Side-chain changes in a nanobody designed against the copper chaperone CopZ

The target is the copper chaperone CopZ from the Terrabacteria group, with the sequence: MANKTITLDVTGMSCDGCVKAVRAALTGVEGVSEADVNLESHTAVVTYDDSTATVETMIAEVEDFGYGAARQN

The starting nanobody, numbered sequentially along its chain, is: QVQLVESGGGLVRTGGSLRLSCAASGSIIRRHPVKWYRQAPGLQREWIATITPPGRTFYASSVEGRFTGSRENEETVYLYLNNLEPEDTAVYYCEVFDARIRRSYWGQGTQVTVSS

Predicted structure:
């Protein structure tokens, strides 16, 4: 089980409720163990098992909740 | 022009229930999270609930277990307020954030008053 970390840029977060929703979207992805969502920096740092979860699935789930997400360069 | 309208507020006794609704023109509620806030006199506006487009809900700890959000059609989101206490007295607002243009739309608010 390989735990990797990635940072996503998250758009559309304006309050603590947005942070909760984005965190729930990310942790709801099978293989994601932790999501550290930061409102001030507009980022999420996601810890995940790359054999089970993909970044594309994480982005899709955040977008399904009505927010934007993209890999940070 | 997008308008949000909250309704359903009123005067209720401690332990009572109310159903708030948030309605919007133009189906903006269908594609965006709907957030509920409240503001008591002299306090900062407090986030209390989010209802996402697929219908998942999230709550502030102060209301979790007592308030329930529901997305029942494309134009309206509801917030069911149960076991109300005087501390829940506030103006309740709904907000939609459009992430594509980074713009918030707010309603004018609906007053909830809880008497002892």
């Amino acid at each position: 089980m390989a735990n990797k970390t990635i940072t996503l840029d998250v758009t559309g977060m304006s309050c603590d409720g947005c942070v909760k929703a984005v965190r729930a979207a990310l942790t709801g992805v099978e293989g994601v163990s932790e999501a550290d969502v930061n409102l001030e920096s507009h980022t999420a740092v996601v810890t995940y098992d790359d054999s089970t979860a993909t970044v594309e699935t994480m982005i899709a789930e955040v977008e399904d909740f009505g927010y934007g997400a993209a890999r940070q360069n | 022009q997008v308008q949000l309208v909250e309704s359903g507020g009123g005067l209720v006794r401690t332990g009572g229930s109310l159903r708030l609704s948030c309605a919007a023109s133009g189906s903006i509620i269908r594609r965006h999270p709907v957030k509920w806030y409240r503001q008591a006199p002299g306090l900062q506006r407090e986030w209390i609930a989010t209802i996402t487009p697929p219908g998942r809900t999230f709550y502030a700890s102060s209301v979790e277990g007592r308030f329930t959000g529901s997305r029942e059609n494309e134009e309206t989101v509801y917030l069911y307020l149960n076991n109300l206490e005087p501390e829940d007295t506030a103006v309740y607002y709904c907000e939609v954030f459009d992430a594509r243009i980074r713009r918030s739309y707010w309603g004018q608010g609906t007053q909830v008053t809880v008497s002892s």

All structures, and all judgments of whether binding rises, falls or holds, are computed rather than measured.

The first candidate carries proline in place of Ile28 (CDR1), valine in place of Pro54 (CDR2), and lysine in place of Phe97 and glycine in place of Arg100 (both CDR3). Its predicted grip on the target loosens, and the starting design remains the current lead. In that design, Pro54 rests against the target's Phe65 and Phe97 against the target's Gly12, while the other two residues make no lasting contact. The candidate cannot be placed reliably on CopZ, and no single change can be blamed.

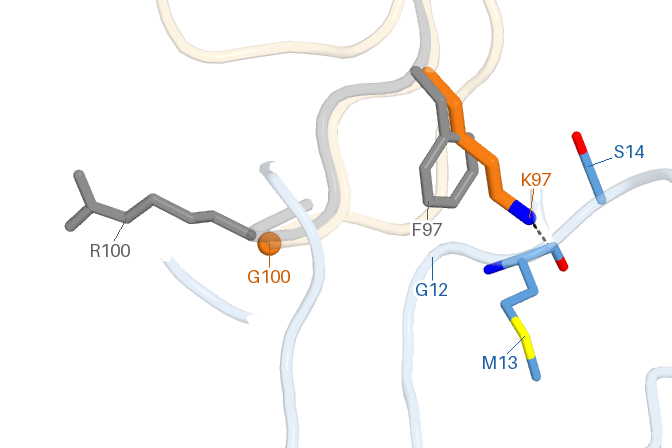
Lysine in place of Phe97 and glycine in place of Arg100, shown with target Gly12, Met13 and Ser14; in the close-ups, old side chains are gray, new ones orange and target residues blue. Each close-up shows one of several predicted models, with close polar atoms joined by dashes; only those that persist from model to model count as bonds in the text.

With glycine in place of Phe58 in CDR2, the target is predicted to be engaged less well than by the current lead. The phenylalanine lies across Lys20, Ala21 and Ala24 of a target helix. Glycine has no side chain to cover this patch, which probably explains why no dependable binding pose emerges. Phe58 stays.

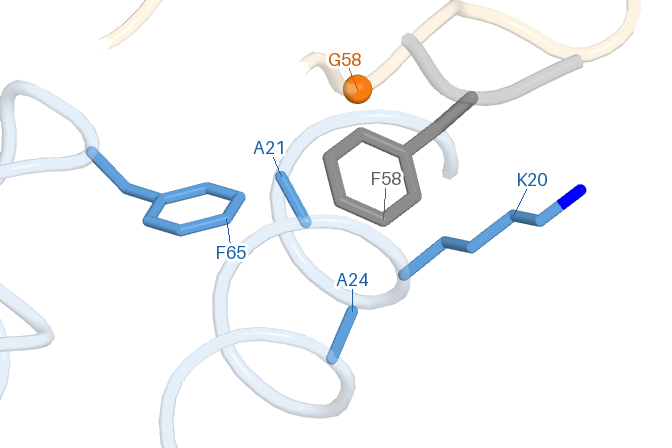
Glycine in place of Phe58, shown with target Lys20, Ala21, Ala24 and Phe65.

Swapping in isoleucine in place of Arg31 in CDR1 leaves the nanobody binding much like the current lead in the prediction. The arginine only grazes the target's Gly66, and the isoleucine makes no persistent contact. Although the modelled pose differs, this side chain appears to contribute little, and the change is not kept.

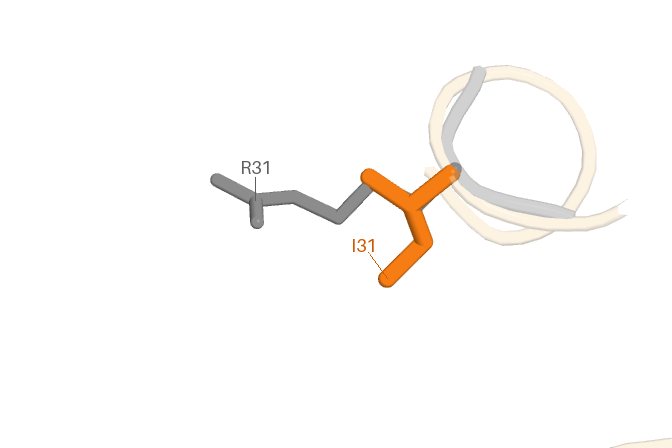
Isoleucine in place of Arg31, with the old binder laid onto the new pose and no target residue near enough to be drawn.

Versus the current lead, the candidate with leucine in place of Pro53 in CDR2 is predicted to bind far better. The proline touches only the target's Phe65. Leucine lies against both Phe65 and Gly66, and its backbone forms a hydrogen bond with that of Phe65. Elsewhere, the binder's Phe97 gains contact with the target's Ser14. Unlike proline, leucine has a backbone NH and allows the loop more conformations, so the gain plausibly combines backbone pairing with a well-fitting nonpolar side chain. This candidate becomes the current lead.

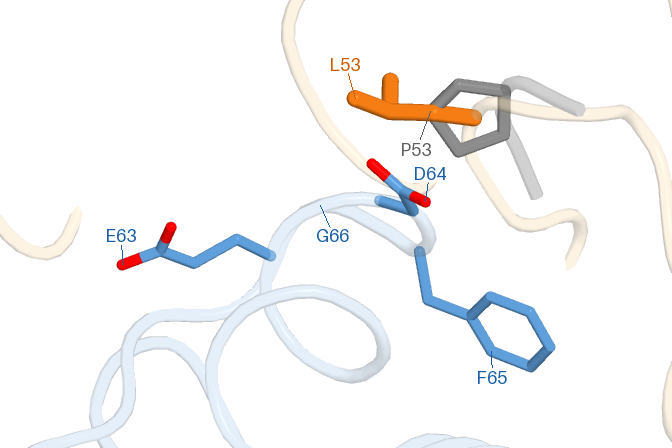
Leucine in place of Pro53, shown with target Glu63, Asp64, Phe65 and Gly66.

The next candidate has asparagine in place of Thr50 in CDR2, and its predicted binding deteriorates. The threonine sits against the target's Gly17, whereas asparagine hydrogen-bonds to the backbone of the target's Phe65 in a shifted pose. The binder's Pro33 gains target Asp64 and Phe65 but loses Tyr67. The binder's Lys35 leaves target Cys15 and Cys18 and bonds to the backbone of Gly66. The new hydrogen bonds apparently do not repay the lost packing around the cysteines, and Thr50 stays.

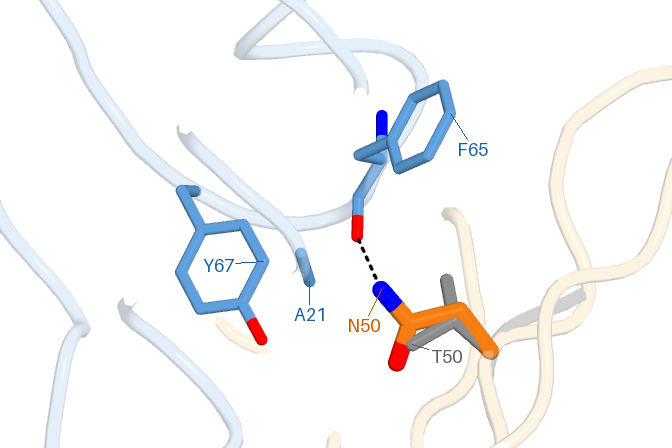
Asparagine in place of Thr50, shown with target Ala21, Phe65 and Tyr67 and the old binder laid onto the new pose.

If the binder takes on tryptophan in place of Phe97 in CDR3, its engagement with the target is expected to be severely impaired. The phenylalanine fits against Gly12 and Ser14 in a target loop, but the tryptophan candidate finds no credible pose. The larger double ring may be too bulky for that surface, and the change is dropped.

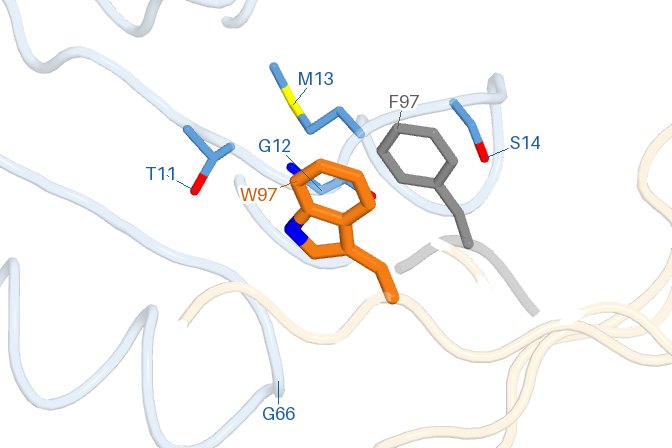
Tryptophan in place of Phe97, shown with target Thr11, Gly12, Met13, Ser14 and Gly66.

The modelled grip of the candidate with arginine in place of Tyr59 in CDR2 neither tightens nor loosens appreciably. Both residues hydrogen-bond to the target's Lys20 through their own backbone, which probably makes the side chain unimportant. The binder's Arg56 loses contact with the target's Phe65 at no evident cost. The current lead is unchanged.

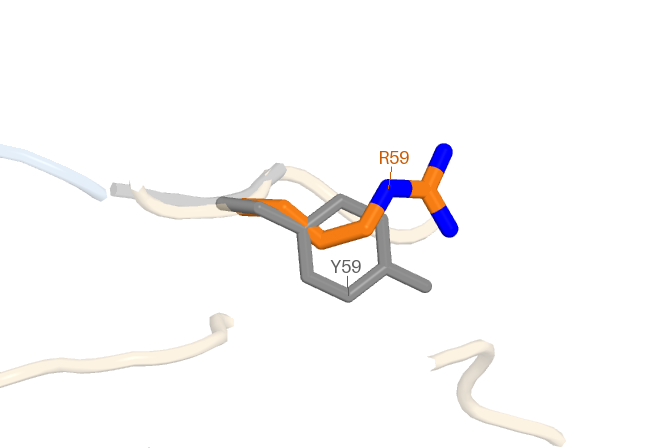
Arginine in place of Tyr59, with no target residue near enough to be drawn.

With serine in place of Thr52 in CDR2, the target is engaged less well in the prediction. Threonine rests on the target's Phe65, while serine contacts the target's Asp64 and hydrogen-bonds to its backbone. The pose shifts, bringing the binder's Lys35 onto target Tyr67 and its Phe97 onto target Thr11 and Tyr67. Meanwhile, the binder's Pro33 loses Tyr67, and Lys35 loses both target cysteines. Threonine's extra methyl group seems to help hold the more favorable pose, and Thr52 stays.

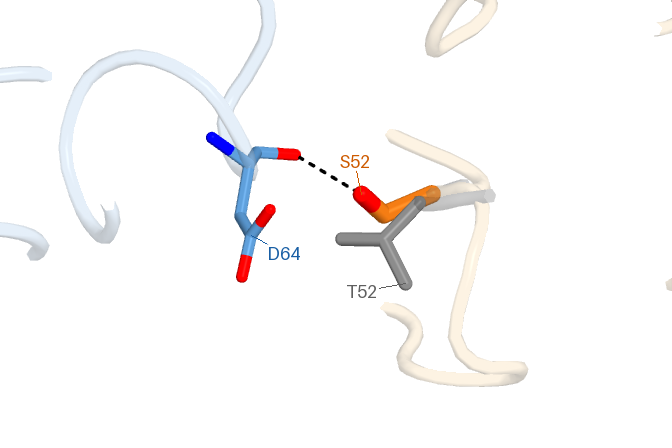
Serine in place of Thr52, shown with target Asp64 and the old binder laid onto the new pose.

Substituting isoleucine in place of Lys35 in CDR1 gives a nanobody expected to bind about as well as the current lead. Isoleucine lies against the target's Cys15 and Cys18 just as lysine does, suggesting that this contact needs hydrocarbon rather than charge. The backbone hydrogen bond from the binder's Tyr59 to the target's Lys20 is lost. The current lead keeps its lysine.

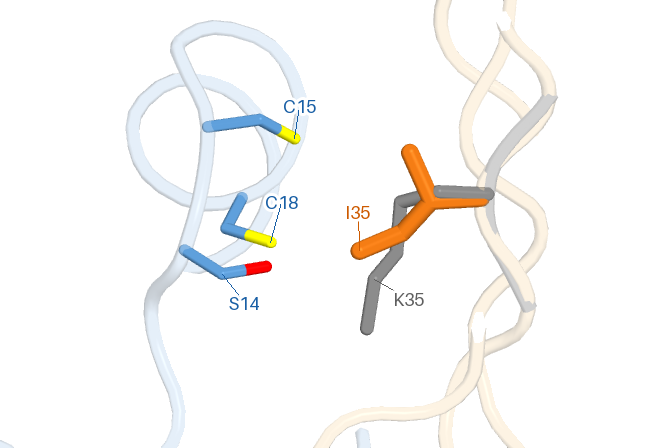
Isoleucine in place of Lys35, shown with target Ser14, Cys15 and Cys18.

Versus the current lead, the candidate with valine in place of Lys35 is predicted to bind about equally well. The shorter side chain reaches the target's Cys15 but not Cys18, and the bond between binder Tyr59 and target Lys20 again disappears. The position seems to tolerate aliphatic side chains of different sizes, but the change is not adopted.

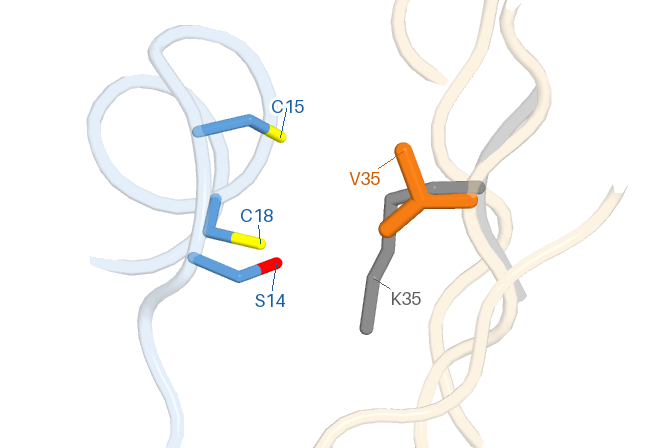
Valine in place of Lys35, shown with target Ser14, Cys15 and Cys18.

The next candidate combines serine in place of Thr50, valine in place of Leu53, histidine in place of Tyr59 and valine in place of Phe97, and its predicted binding deteriorates sharply. In the current lead, these CDR2 and CDR3 positions meet the target at Gly17, at Phe65 and Gly66, at Lys20, and at Gly12 and Ser14, respectively. No trustworthy pose remains. Shrinking several contact residues at once may remove too much packing, though their effects cannot be separated. None of the changes is kept.

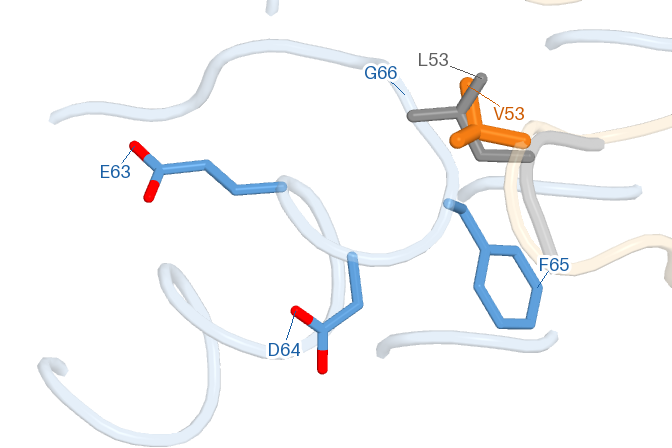
Valine in place of Leu53, shown with target Glu63, Asp64, Phe65 and Gly66 and the candidate laid onto the earlier design's pose.

If the binder takes on tyrosine in place of Leu53, its engagement is expected to be greatly impaired. Leucine's backbone hydrogen bond and packing give way to glancing contact with the target's Asp64 and Phe65. The binder's Lys35 gains a hydrogen bond to target Ser14, but its Trp47, Phe58 and Phe97 lose target Lys20, Phe65 and Ser14, respectively. Tyrosine also has a backbone NH, so side-chain fit evidently matters too, and the ring may be too large to let the backbones pair. Leu53 stays.

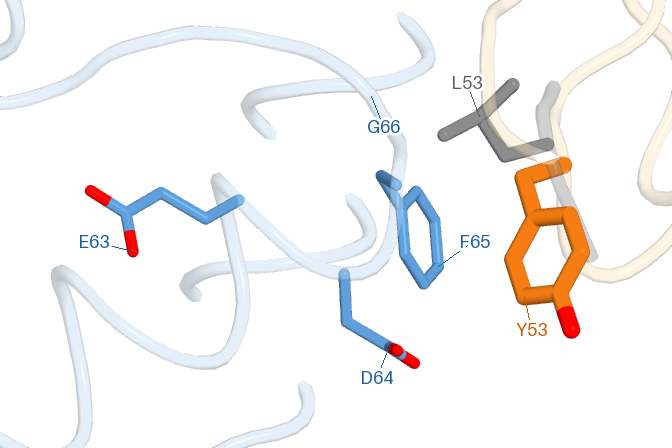
Tyrosine in place of Leu53, shown with target Glu63, Asp64, Phe65 and Gly66.

The predicted grip of the candidate with valine in place of Thr50 tightens. Both residues sit against the target's Gly17, so the contacts alone do not explain the gain. Valine keeps threonine's shape while exchanging a hydroxyl for a methyl group, which may be easier to bury against a glycine. This candidate becomes the current lead.

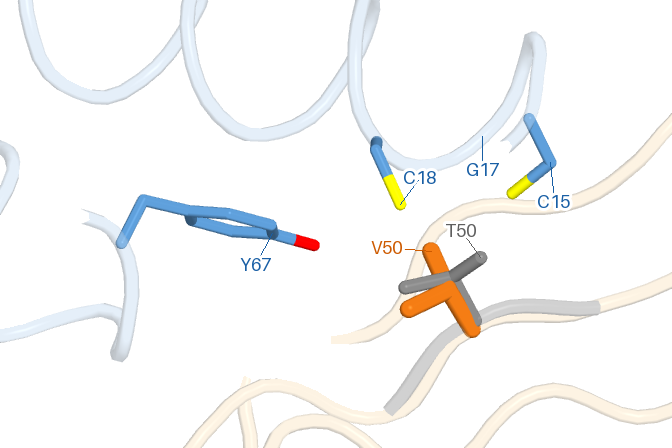
Valine in place of Thr50, shown with target Cys15, Gly17, Cys18 and Tyr67.

With isoleucine in place of Lys35, now alongside Val50, the target is predicted to be engaged better than by the current lead. Isoleucine retains the contacts with target Cys15 and Cys18, and the binder's Glu95 gains a hydrogen bond to target Ser14. The same change makes little difference alongside Thr50, so its value appears to depend on context; Ile35 and Val50 may together form a better nonpolar patch. The change is carried forward.

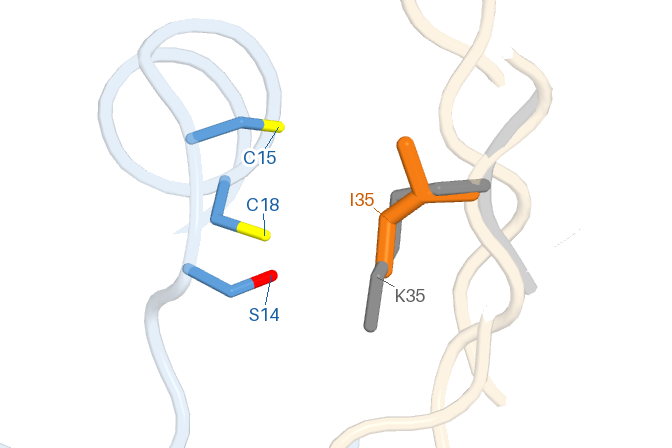
Isoleucine in place of Lys35 in the Val50 design, shown with target Ser14, Cys15 and Cys18.

Swapping in isoleucine in place of Val50 yields a weaker predicted binder. Isoleucine keeps the contact with the target's Gly17 and also reaches Cys18. The added contact brings no benefit, perhaps because the extra carbon crowds a space that valine already fills. Val50 stays.

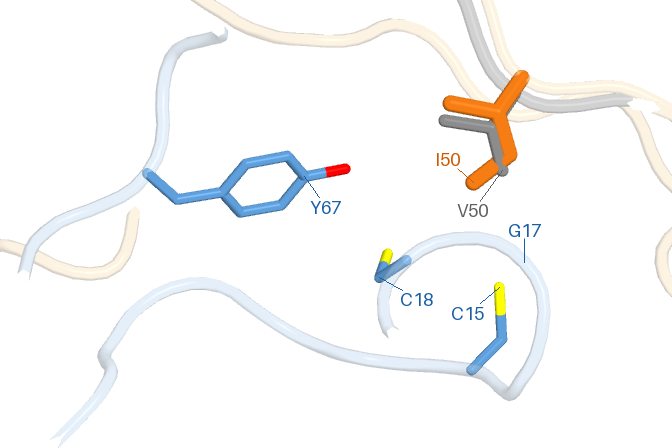
Isoleucine in place of Val50, shown with target Cys15, Gly17, Cys18 and Tyr67.

Versus the current lead, the candidate with valine in place of Ile35, leucine in place of Phe58, tyrosine in place of Glu95 and tyrosine in place of Phe97 is predicted to bind better. Val35 keeps target Cys15 but gives up Cys18. Leu58 keeps target Lys20 and Ala21 but gives up Ala24 and Phe65. In CDR3, Tyr95 lies against target Ser14 where glutamate formed a hydrogen bond, and Tyr97 preserves the contacts with target Gly12 and Ser14. These contacts do not readily account for the gain, and no change can be credited alone. All four are kept.

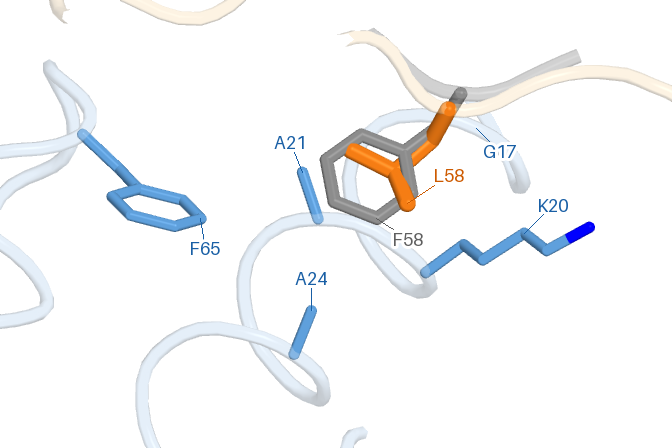
Leucine in place of Phe58, shown with target Gly17, Lys20, Ala21, Ala24 and Phe65.

This candidate is the best overall, with a confidently modelled interface and far better predicted binding than the starting design. It differs from the start by Val35, Val50, Leu53, Leu58, Tyr95 and Tyr97, and its sequence is: QVQLVESGGGLVRTGGSLRLSCAASGSIIRRHPVVWYRQAPGLQREWIAVITLPGRTLYASSVEGRFTGSRENEETVYLYLNNLEPEDTAVYYCYVYDARIRRSYWGQGTQVTVSS

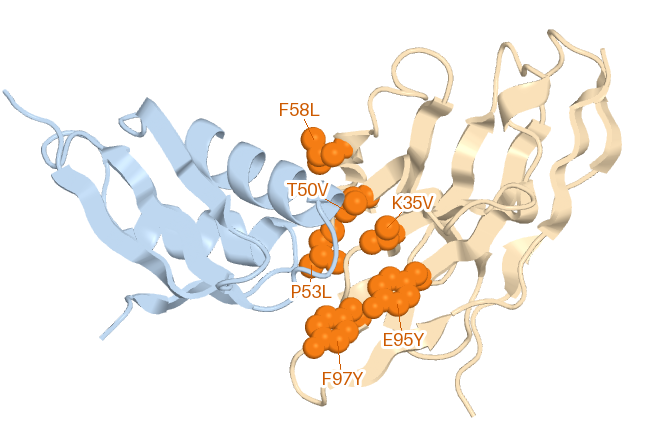
The whole final complex, with the target pale blue, the binder pale orange and the side chains that differ from the start as orange spheres.

The predictions favor closely fitted, largely nonpolar contact with CopZ. At the target's Phe65 and Gly66, they favor leucine at binder position 53, with its backbone hydrogen bond, flanked by Thr52 and Pro54, while the binder's Pro33 covers target Gly66 and Tyr67. Around the target's Cys15 and Gly17, they favor valine at binder position 50 and valine or isoleucine at 35, beside the framework residue Trp47. Target Lys20 and Ala21 suit a substantial hydrophobic side chain, leucine or phenylalanine, at binder position 58. The target loop at Gly12 and Ser14 suits a single aromatic ring at binder position 97, joined in the best design by Tyr95. Binder positions 31 and 59 appear permissive.

The predictions disfavor excess bulk at the fitted binder positions, as with isoleucine at 50, tyrosine at 53 and tryptophan at 97, and they disfavor removing the side chain at 58. They also count against asparagine at 50 and serine at 52, whose new hydrogen bonds come with a shifted pose and lost contact with the target's cysteines.